Engineer: An arginine in the lysine-rich tail of our target, a ChrR-like cupin domain-containing protein from Betaproteobacteria, lies against two phenylalanines of an 87-residue helical minibinder.

The target sequence is MKNKLPPIATLAFGVCLTMSAASAAPPGDMVMVTADEVKWADLPLIPGAKLAVLEGKMDKKAPFTARIKLPADAKVPAHWHPGVERVTVLSGTFNYGMGDKLDPEKTSPLGAGSLIVMPPKMRHFGWTKEETVIQINASGPWAFNFVNPADDPRKKK

The starting binder is DDYDLDELLEDFIDLLKKGKFEDDEEALRVFFVQVASFFADVLEDDDDFDELDEELTDYVKKNYKVKDIEEFRERFRELYEEFKESR

Computed backbone of the complex, before any changes:
């Protein structure tokens, strides 16, 4: 009797052990941010602009979701980013253009619902007439790398 | 163009004060990503970065709520080096 293990008993033991290991994943990777929960901070590099990071970290080499609130009459000089940048217009109008210098005549007005997907290092610029909110999806580190040094608000006052 | 370390330090401290980061470490870190990018663009000598890093992060330690100041300093230097490589 002790040398004859029933096949059913051996199989049941193995299955129970594997099922226990499969139940270990915690919930907690989900992120939900309602519009009222968005926390705006100043973005001093663009006068009057605000920034909100919704998930991820903009200083890490990993994906993030952030929003920029641009005031009326904002100017975003020509700049680039090291990685792919996905920009969604949530409200207002973002007048978007490509090139090395902001030229309002070379912009396209992008209203709410519009999407821009920019490859690495694409040089682009924009301006607003009214308050405009954009969402940015990218991987960090994310910064304004201005094309023209004179456009950098950090260099001359 | 030549630069003056004292003027750069003063300018960035003024921008820190304008940012109102006192209770928002994440916003402060995003600002320092921008600072790292700027220094990577304009500084020609890493010893100049070492001096500015020390002065700016000492100012941060004294005036802002940062959970781990040593990790903050390490990340700031890493960002500077990463932006230099991408240029």
């Amino acid at each position: 009797m002790k040398n004859k293990l029933p096949p059913i008993a051996t199989l049941a033991f193995g299955v129970c052990l594997t099922m226990s290991a499969a139940s270990a994943a915690p919930p907690g990777d989900m992120v939900m941010v309602t519009a009222d929960e968005v926390k705006w901070a100043d973005l001093p590099l663009i006068p009057g602009a605000k920034l909100a990071v919704l998930e991820g970290k903009m200083d890490k080499k990993a994906p993030f979701t952030a929003r920029i609130k641009l005031p009326a009459d904002a100017k975003v000089p020509a700049h680039w980013h090291p990685g792919v940048e996905r920009v969604t217009v949530l409200s207002g109008t973002f007048n978007y253009g490509m090139g090395d210098k902001l030229d309002p005549e070379k912009t396209s007005p992008l209203g709410a619902g519009s999407l821009i997907v920019m490859p690495p290092k694409m040089r682009h610029f924009g301006w607003t007439k009214e308050e405009t909110v954009i969402q940015i999806n990218a991987s960090g580190p994310w910064a304004f790398n201005f094309v023209n040094p004179a456009d950098d608000p950090r260099k001359k006052k | 163009d030549d630069y003056d370390l004292d003027e750069l330090l003063e300018d960035f401290i003024d921008l820190l004060k304008k940012g109102k980061f006192e209770d928002d470490e994440e916003a402060l870190r995003v600002f320092f990503v921008q600072v790292a990018s700027f220094f990577a663009d304009v500084l020609e000598d890493d010893d100049d970065f070492d001096e500015l890093d020390e002065e700016l992060t000492d100012y941060v330690k004294k005036n802002y709520k940062v959970k781990d100041i040593e990790e903050f300093r390490e990340r700031f230097r890493e960002l500077y080096e990463e932006f230099k490589e991408s240029r």

Analyst: That is target R154. Every structure and binding effect here comes from a prediction model, so each is presumably a fair guess, but none is a measurement.

Engineer: The first variant swaps F to K at position 21 and V to F at position 30. Binder F21, in a loop, touches target P44, and V30, on helix 2, meets target L51 and M58. What happens?

Analyst: Predicted affinity is essentially unchanged, so the start remains the current lead. K21 loses its contact, while F30 additionally reaches target L43, W142 and F144. A hydrophobic loss and gain may cancel.

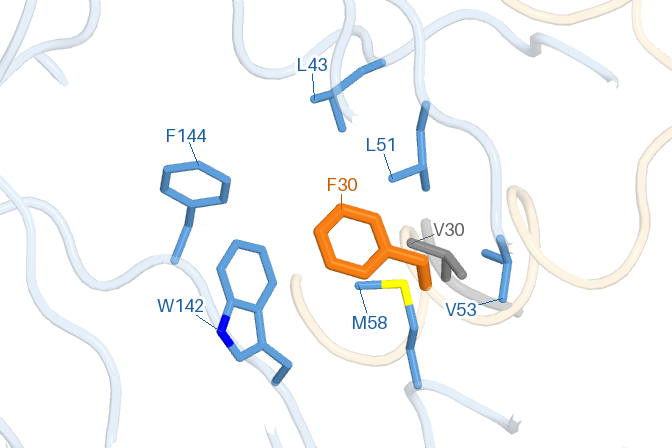
V to F at position 30 near target L51, M58 and W142, with the old side chain gray, the new one orange and target residues blue. Here and below, any dashes link polar atoms that lie close in one sampled model; the text follows the consensus of the predictions, so the two can differ.

Engineer: What about R to Q at position 29 and R to Y at position 87? These arginines, on helix 2 and at the binder's end, only graze target D59 and W80, respectively.

Analyst: The pair is predicted to impair binding severely. The binder has no reliable placement, which such faint contacts don't explain.

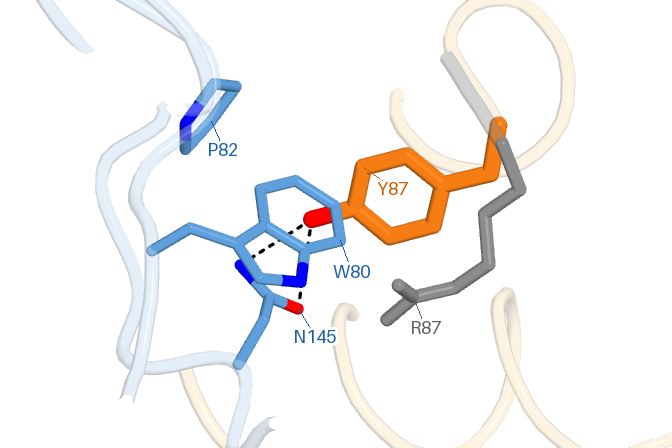
R to Y at position 87, with target W80, P82 and N145.

Engineer: Next are D to E at position 24, a loop residue brushing target A41, and E to F at position 82, on helix 4, just reaching target P141.

Analyst: Predicted affinity increases, and this becomes the current lead. Binder F82 lies against target K61, P82 and P141, while E24 only skims target K39. Proline rings suit an aromatic neighbor, a plausible reason, though neither swap is isolated.

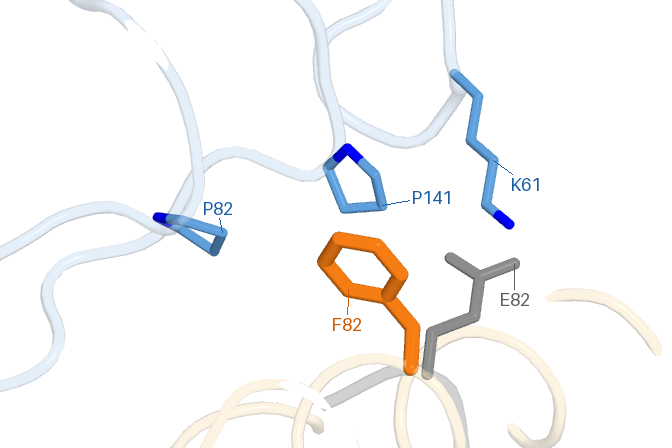
E to F at position 82, with target K61, P82 and P141.

Engineer: Now take L to Q at position 15, Q to T at 34, R to W at 75 and S to Y at 86. Binder Q34 hydrogen-bonds to the backbone of target W142 and F144. L15 grazes target R154, R75 pairs with target D59, and S86 contacts target P82 and K121.

Analyst: Predicted affinity decreases sharply, and no convincing complex forms. Threonine is probably too short for glutamine's hydrogen bonds, and tryptophan cannot keep the salt bridge, but any of the four could contribute.

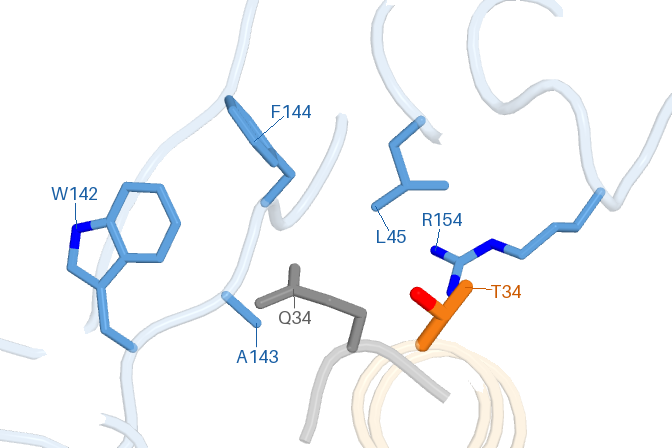
Q to T at position 34, laid onto the earlier design's pose, with target W142, A143 and F144.

Engineer: How about E to L at position 26 and F to L at position 82? Binder E26, on helix 2, touches target V53 and forms a salt bridge with K57; F82 rests on the target's two prolines.

Analyst: These are predicted to impair binding greatly, leaving the binder's position uncertain. Losing the charge pair, the aromatic face or both could be responsible.

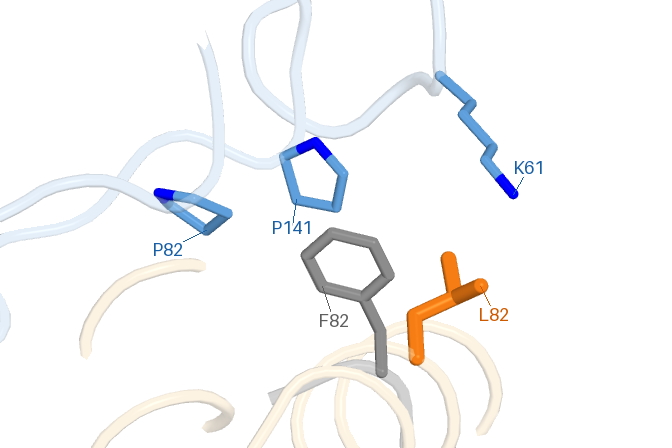
F to L at position 82, with target K61, P82 and P141.

Engineer: And D to N at position 11 alone? This helix 1 aspartate has no lasting target contact.

Analyst: It is predicted to improve binding and is carried forward. N11 hydrogen-bonds to the backbone of target R154, probably because its amide can donate a hydrogen bond where a carboxylate cannot.

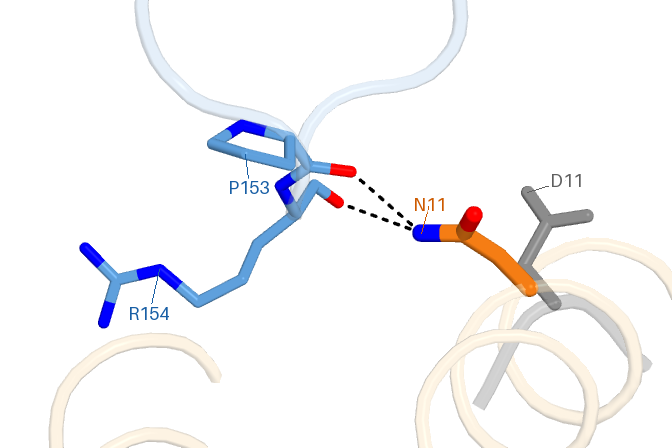
D to N at position 11, with target P153 and R154.

Engineer: Another variant combines F to I at position 12, E back to D at 24, F to I at 38 and S to N at 86. Both phenylalanines touch target R154, and F38 also meets target K155. The other two have no steady partner.

Analyst: Predicted affinity increases, so all four enter the current lead. The isoleucines keep those contacts, and binder D41 gains a salt bridge with target K155. D24 and N86 add little contact. Smaller side chains may let the target's tail settle better, though no single swap can be credited.

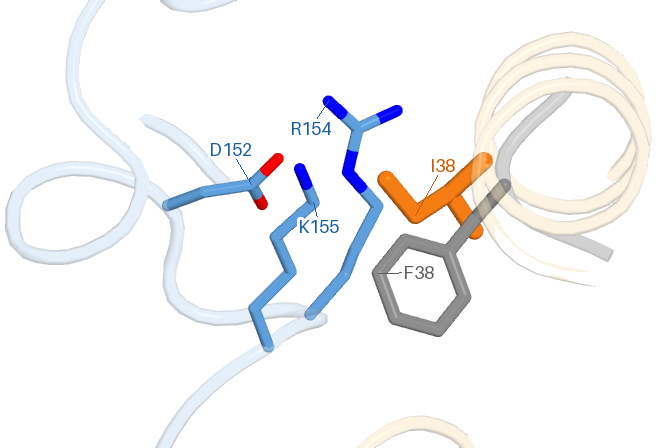
F to I at position 38, with target D152, R154 and K155.

Engineer: What follows from L to Y at position 15 and S to N at position 37? Binder L15 sits against target P44, P153 and R154, while S37 lightly meets target A143 to N145 and R154.

Analyst: A large decrease in predicted affinity. Y15 keeps the same neighbors and N37 hydrogen-bonds to target F144 and N145, but binder Q34 loses its bonds to target W142 and R154. The added bulk may displace it.

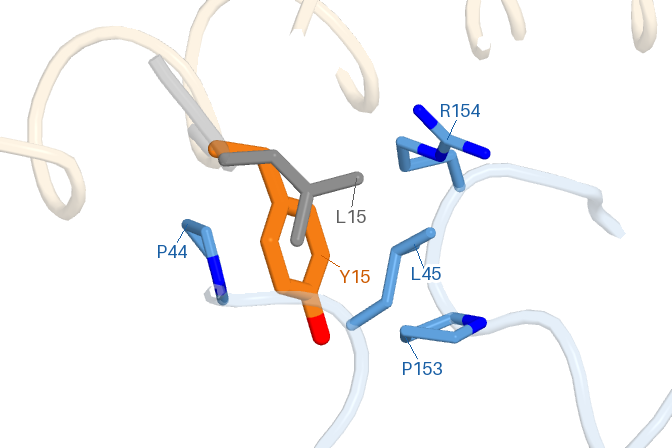
L to Y at position 15, with target P44, P153 and R154.

Engineer: Consider G to W at position 19, on helix 1, and V to E at position 42, on helix 2. The glycine skims target D42 and P44, the valine target K155.

Analyst: The variant is predicted to impair binding. W19 covers target L43 to L45 and E42 pairs with target K155, yet binder N11 loses its hydrogen bond and L15 leaves target P44. The new contacts seem to cost more useful ones.

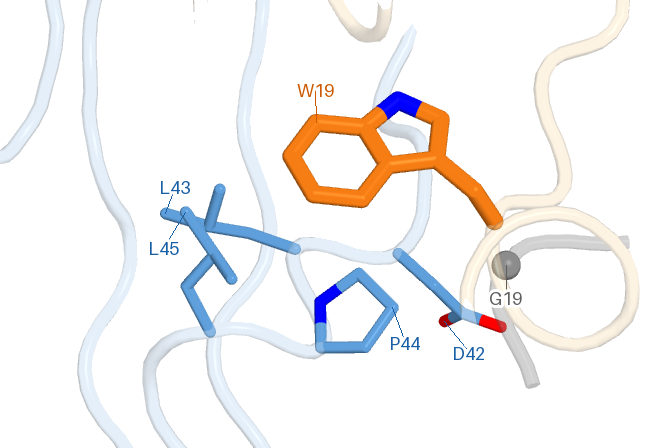
G to W at position 19, with target L43, P44 and L45.

Engineer: What of F to P at position 21 with D to E at position 50? Binder F21 touches target P44; D50, on helix 3, has no regular contact.

Analyst: Predicted affinity decreases. Neither new residue holds on to the target. The lost aromatic contact is the likely cost, one that F30 may have offset in the first variant.

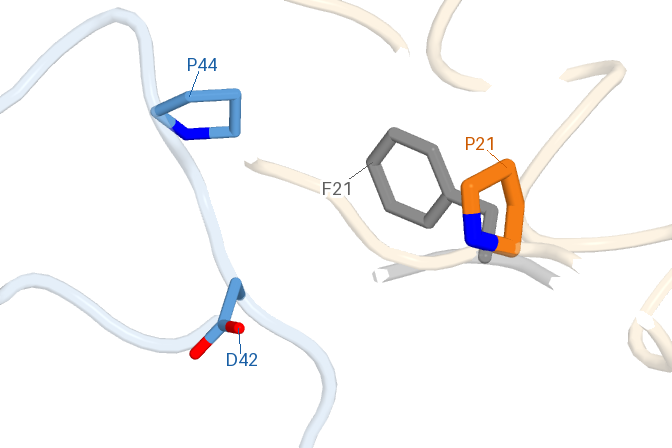
F to P at position 21, with target D42 and P44.

Engineer: Then come N to D at position 11, K to N at 18, S to I at 37 and R to E at 87. Binder N11 bonds to the target's R154 backbone, and the others make only glancing contacts.

Analyst: Together they are predicted to impair binding heavily, with no dependable bound arrangement. Undoing the helpful amide at 11 probably contributes, but the other swaps may too.

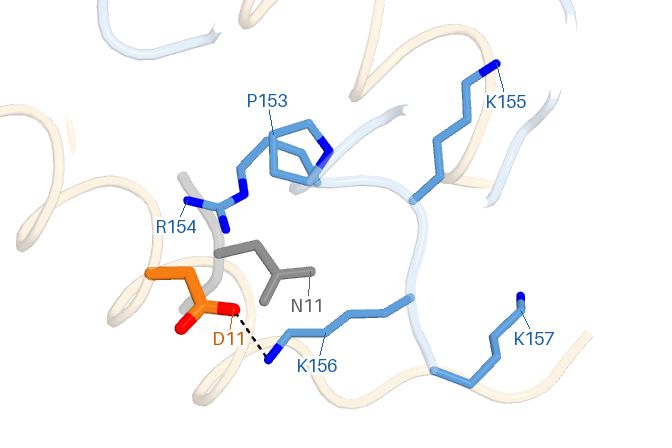
N to D at position 11, with target P153 through K157.

Engineer: How does V to L at position 30 fare by itself? The valine rests against target L51 and M58.

Analyst: Predicted affinity decreases steeply. Leucine touches the same residues, so the contacts don't explain it. Nor does size alone, since phenylalanine is tolerated alongside K21.

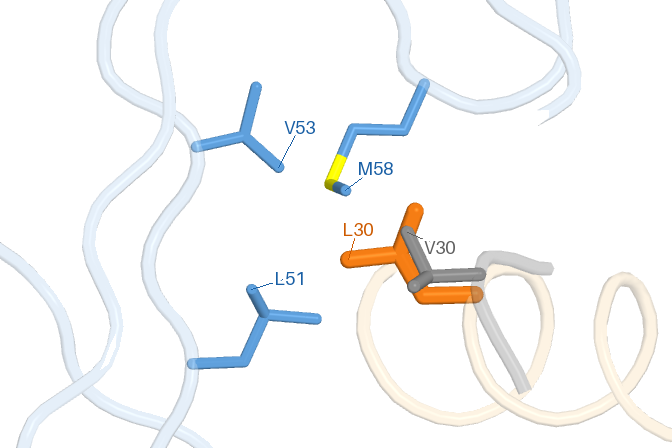
V to L at position 30, with target L51, V53 and M58.

Engineer: And N to Q at position 11, where the asparagine lies against target R154 and bonds to its backbone?

Analyst: That is predicted to impair binding strongly. Q11 keeps both interactions, but binder I12 and L15 come off target R154, and Q34 loses its bond to target W142. The extra methylene may hold the tail at an unsuitable distance.

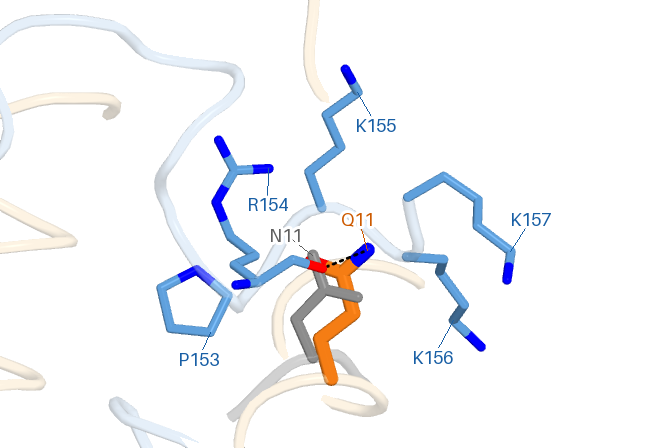
N to Q at position 11, with target P153 through K157.

Engineer: Suppose we take E to D at position 10 and I to R at position 38. Binder E10 forms a salt bridge with target K157, and I38 touches target R154 and K155.

Analyst: Predicted affinity decreases by a wide margin. D10 loses the bridge. R38 pairs with target D152 but sits near the positive K155, which loses its bridge to binder D41. A shorter acid and an added cation both seem ill suited to this basic tail.

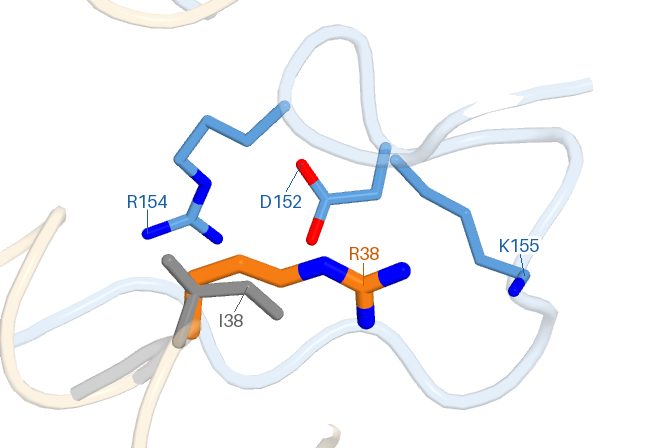
I to R at position 38, with target D152, R154 and K155.

Engineer: What about L to I at position 8 and L to N at position 79? Binder L8, on helix 1, grazes target R154; L79, on helix 4, meets target D59 and P141.

Analyst: This pair is predicted to improve binding and joins the current lead. I8 reaches target K155, N79 hydrogen-bonds to the target's D59 backbone, and binder R29 gains a salt bridge to that aspartate. Either swap could account for the gain.

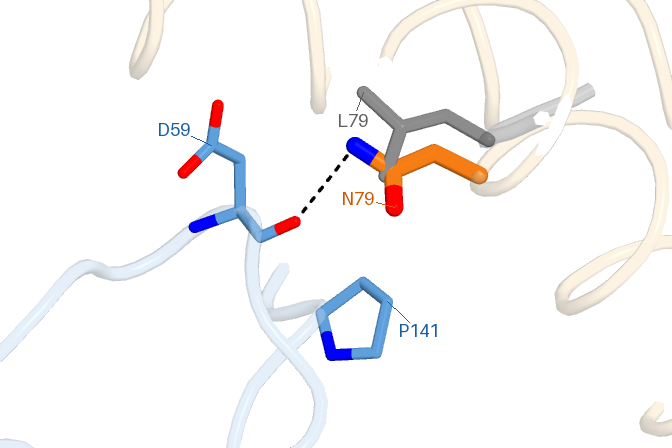
L to N at position 79, with target D59 and P141.

Engineer: Next, L to V at position 15 and G to H at position 19. Binder L15 spans target P44, P153 and R154, and G19 brushes target D42 and P44.

Analyst: Predicted affinity decreases greatly. H19 hydrogen-bonds to target D42, but V15 reaches only P44, and binder Y3, I8 and N11 lose interactions with the tail. Helix 1 apparently stops bridging the two target loops.

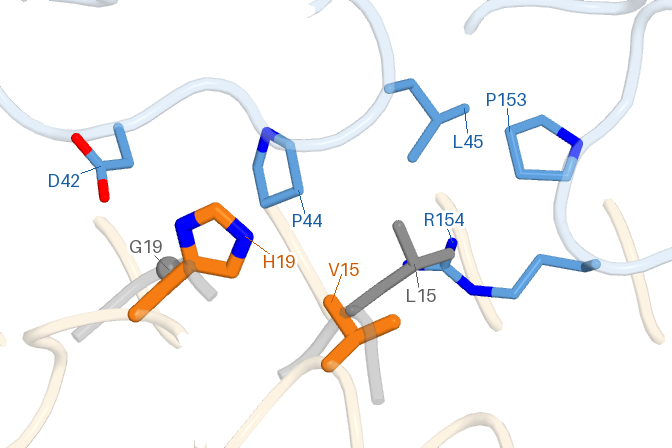
L to V at position 15 and G to H at position 19, with target D42, P44, P153 and R154.

Engineer: And G to Y at position 19 with R to A at position 75? The glycine has those same light contacts, while binder R75 pairs with target D59 beside the like-charged K60.

Analyst: They are predicted to impair binding severely. Y19 settles on target D42 and P44, A75 gives up the salt bridge, and helix 1 again sheds tail contacts. Bulk at 19, the lost charge pair or both may be responsible.

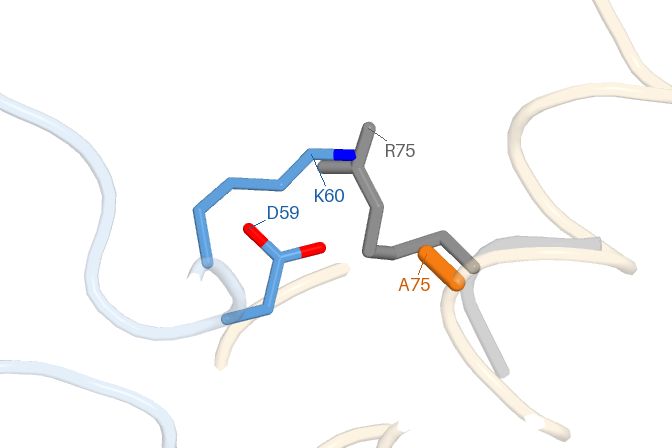
R to A at position 75, with target D59 and K60.

Engineer: What happens with E to D at position 7 and N to A at position 79? Binder E7 touches target K157, and N79 bonds to the target's D59 backbone beside P141.

Analyst: Predicted affinity holds about level, and the current lead stays. D7 loses contact and A79 keeps only target P141, suggesting that the hydrogen bond from 79 is dispensable.

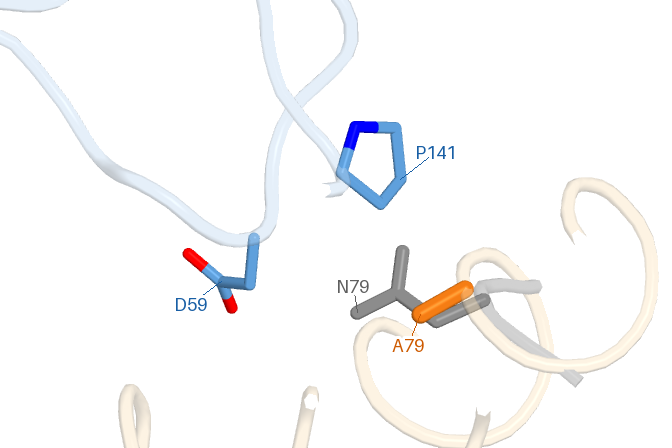
N to A at position 79, with target D59 and P141.

Engineer: Which design comes out best overall?

Analyst: The one carrying I8, N11, I12, I38, N79, F82 and N86, with predicted affinity far above the start and a confidently modelled interface.

Its sequence is DDYDLDEILENIIDLLKKGKFEDDEEALRVFFVQVASIFADVLEDDDDFDELDEELTDYVKKNYKVKDIEEFRERFRENYEFFKENR

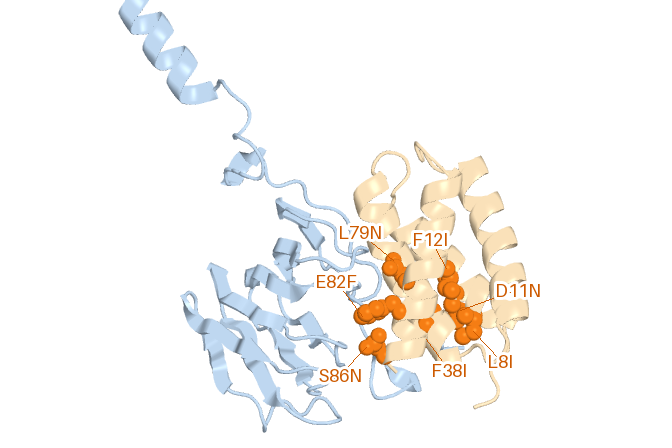
The whole final complex, with the target pale blue, the binder pale orange and side chains that differ from the start as orange spheres.

Engineer: So what does this target want from a binder?

Analyst: The predictions favor a close fit around target R154 and K155. Asparagine at binder position 11 has the clearest support, outperforming both aspartate and glutamine in single swaps. Grouped swaps point to leucine at 15 and isoleucine at 38, with binder D41 supplying an opposite charge.

On helix 2, they favor valine over leucine at 30, against target L51 and M58, and glutamine at 34 to reach the target backbone. They also lean toward phenylalanines at 21 and 82 against target prolines, and toward binder E26 and R75 pairing with target K57 and D59. Position 79 seems forgiving.

They argue against large residues at 19, resizing 15 or enlarging 37, and positive charge at 38, though each comes with other swaps. Added contacts tend not to raise predicted affinity when they disturb those around binder N11, L15 and Q34.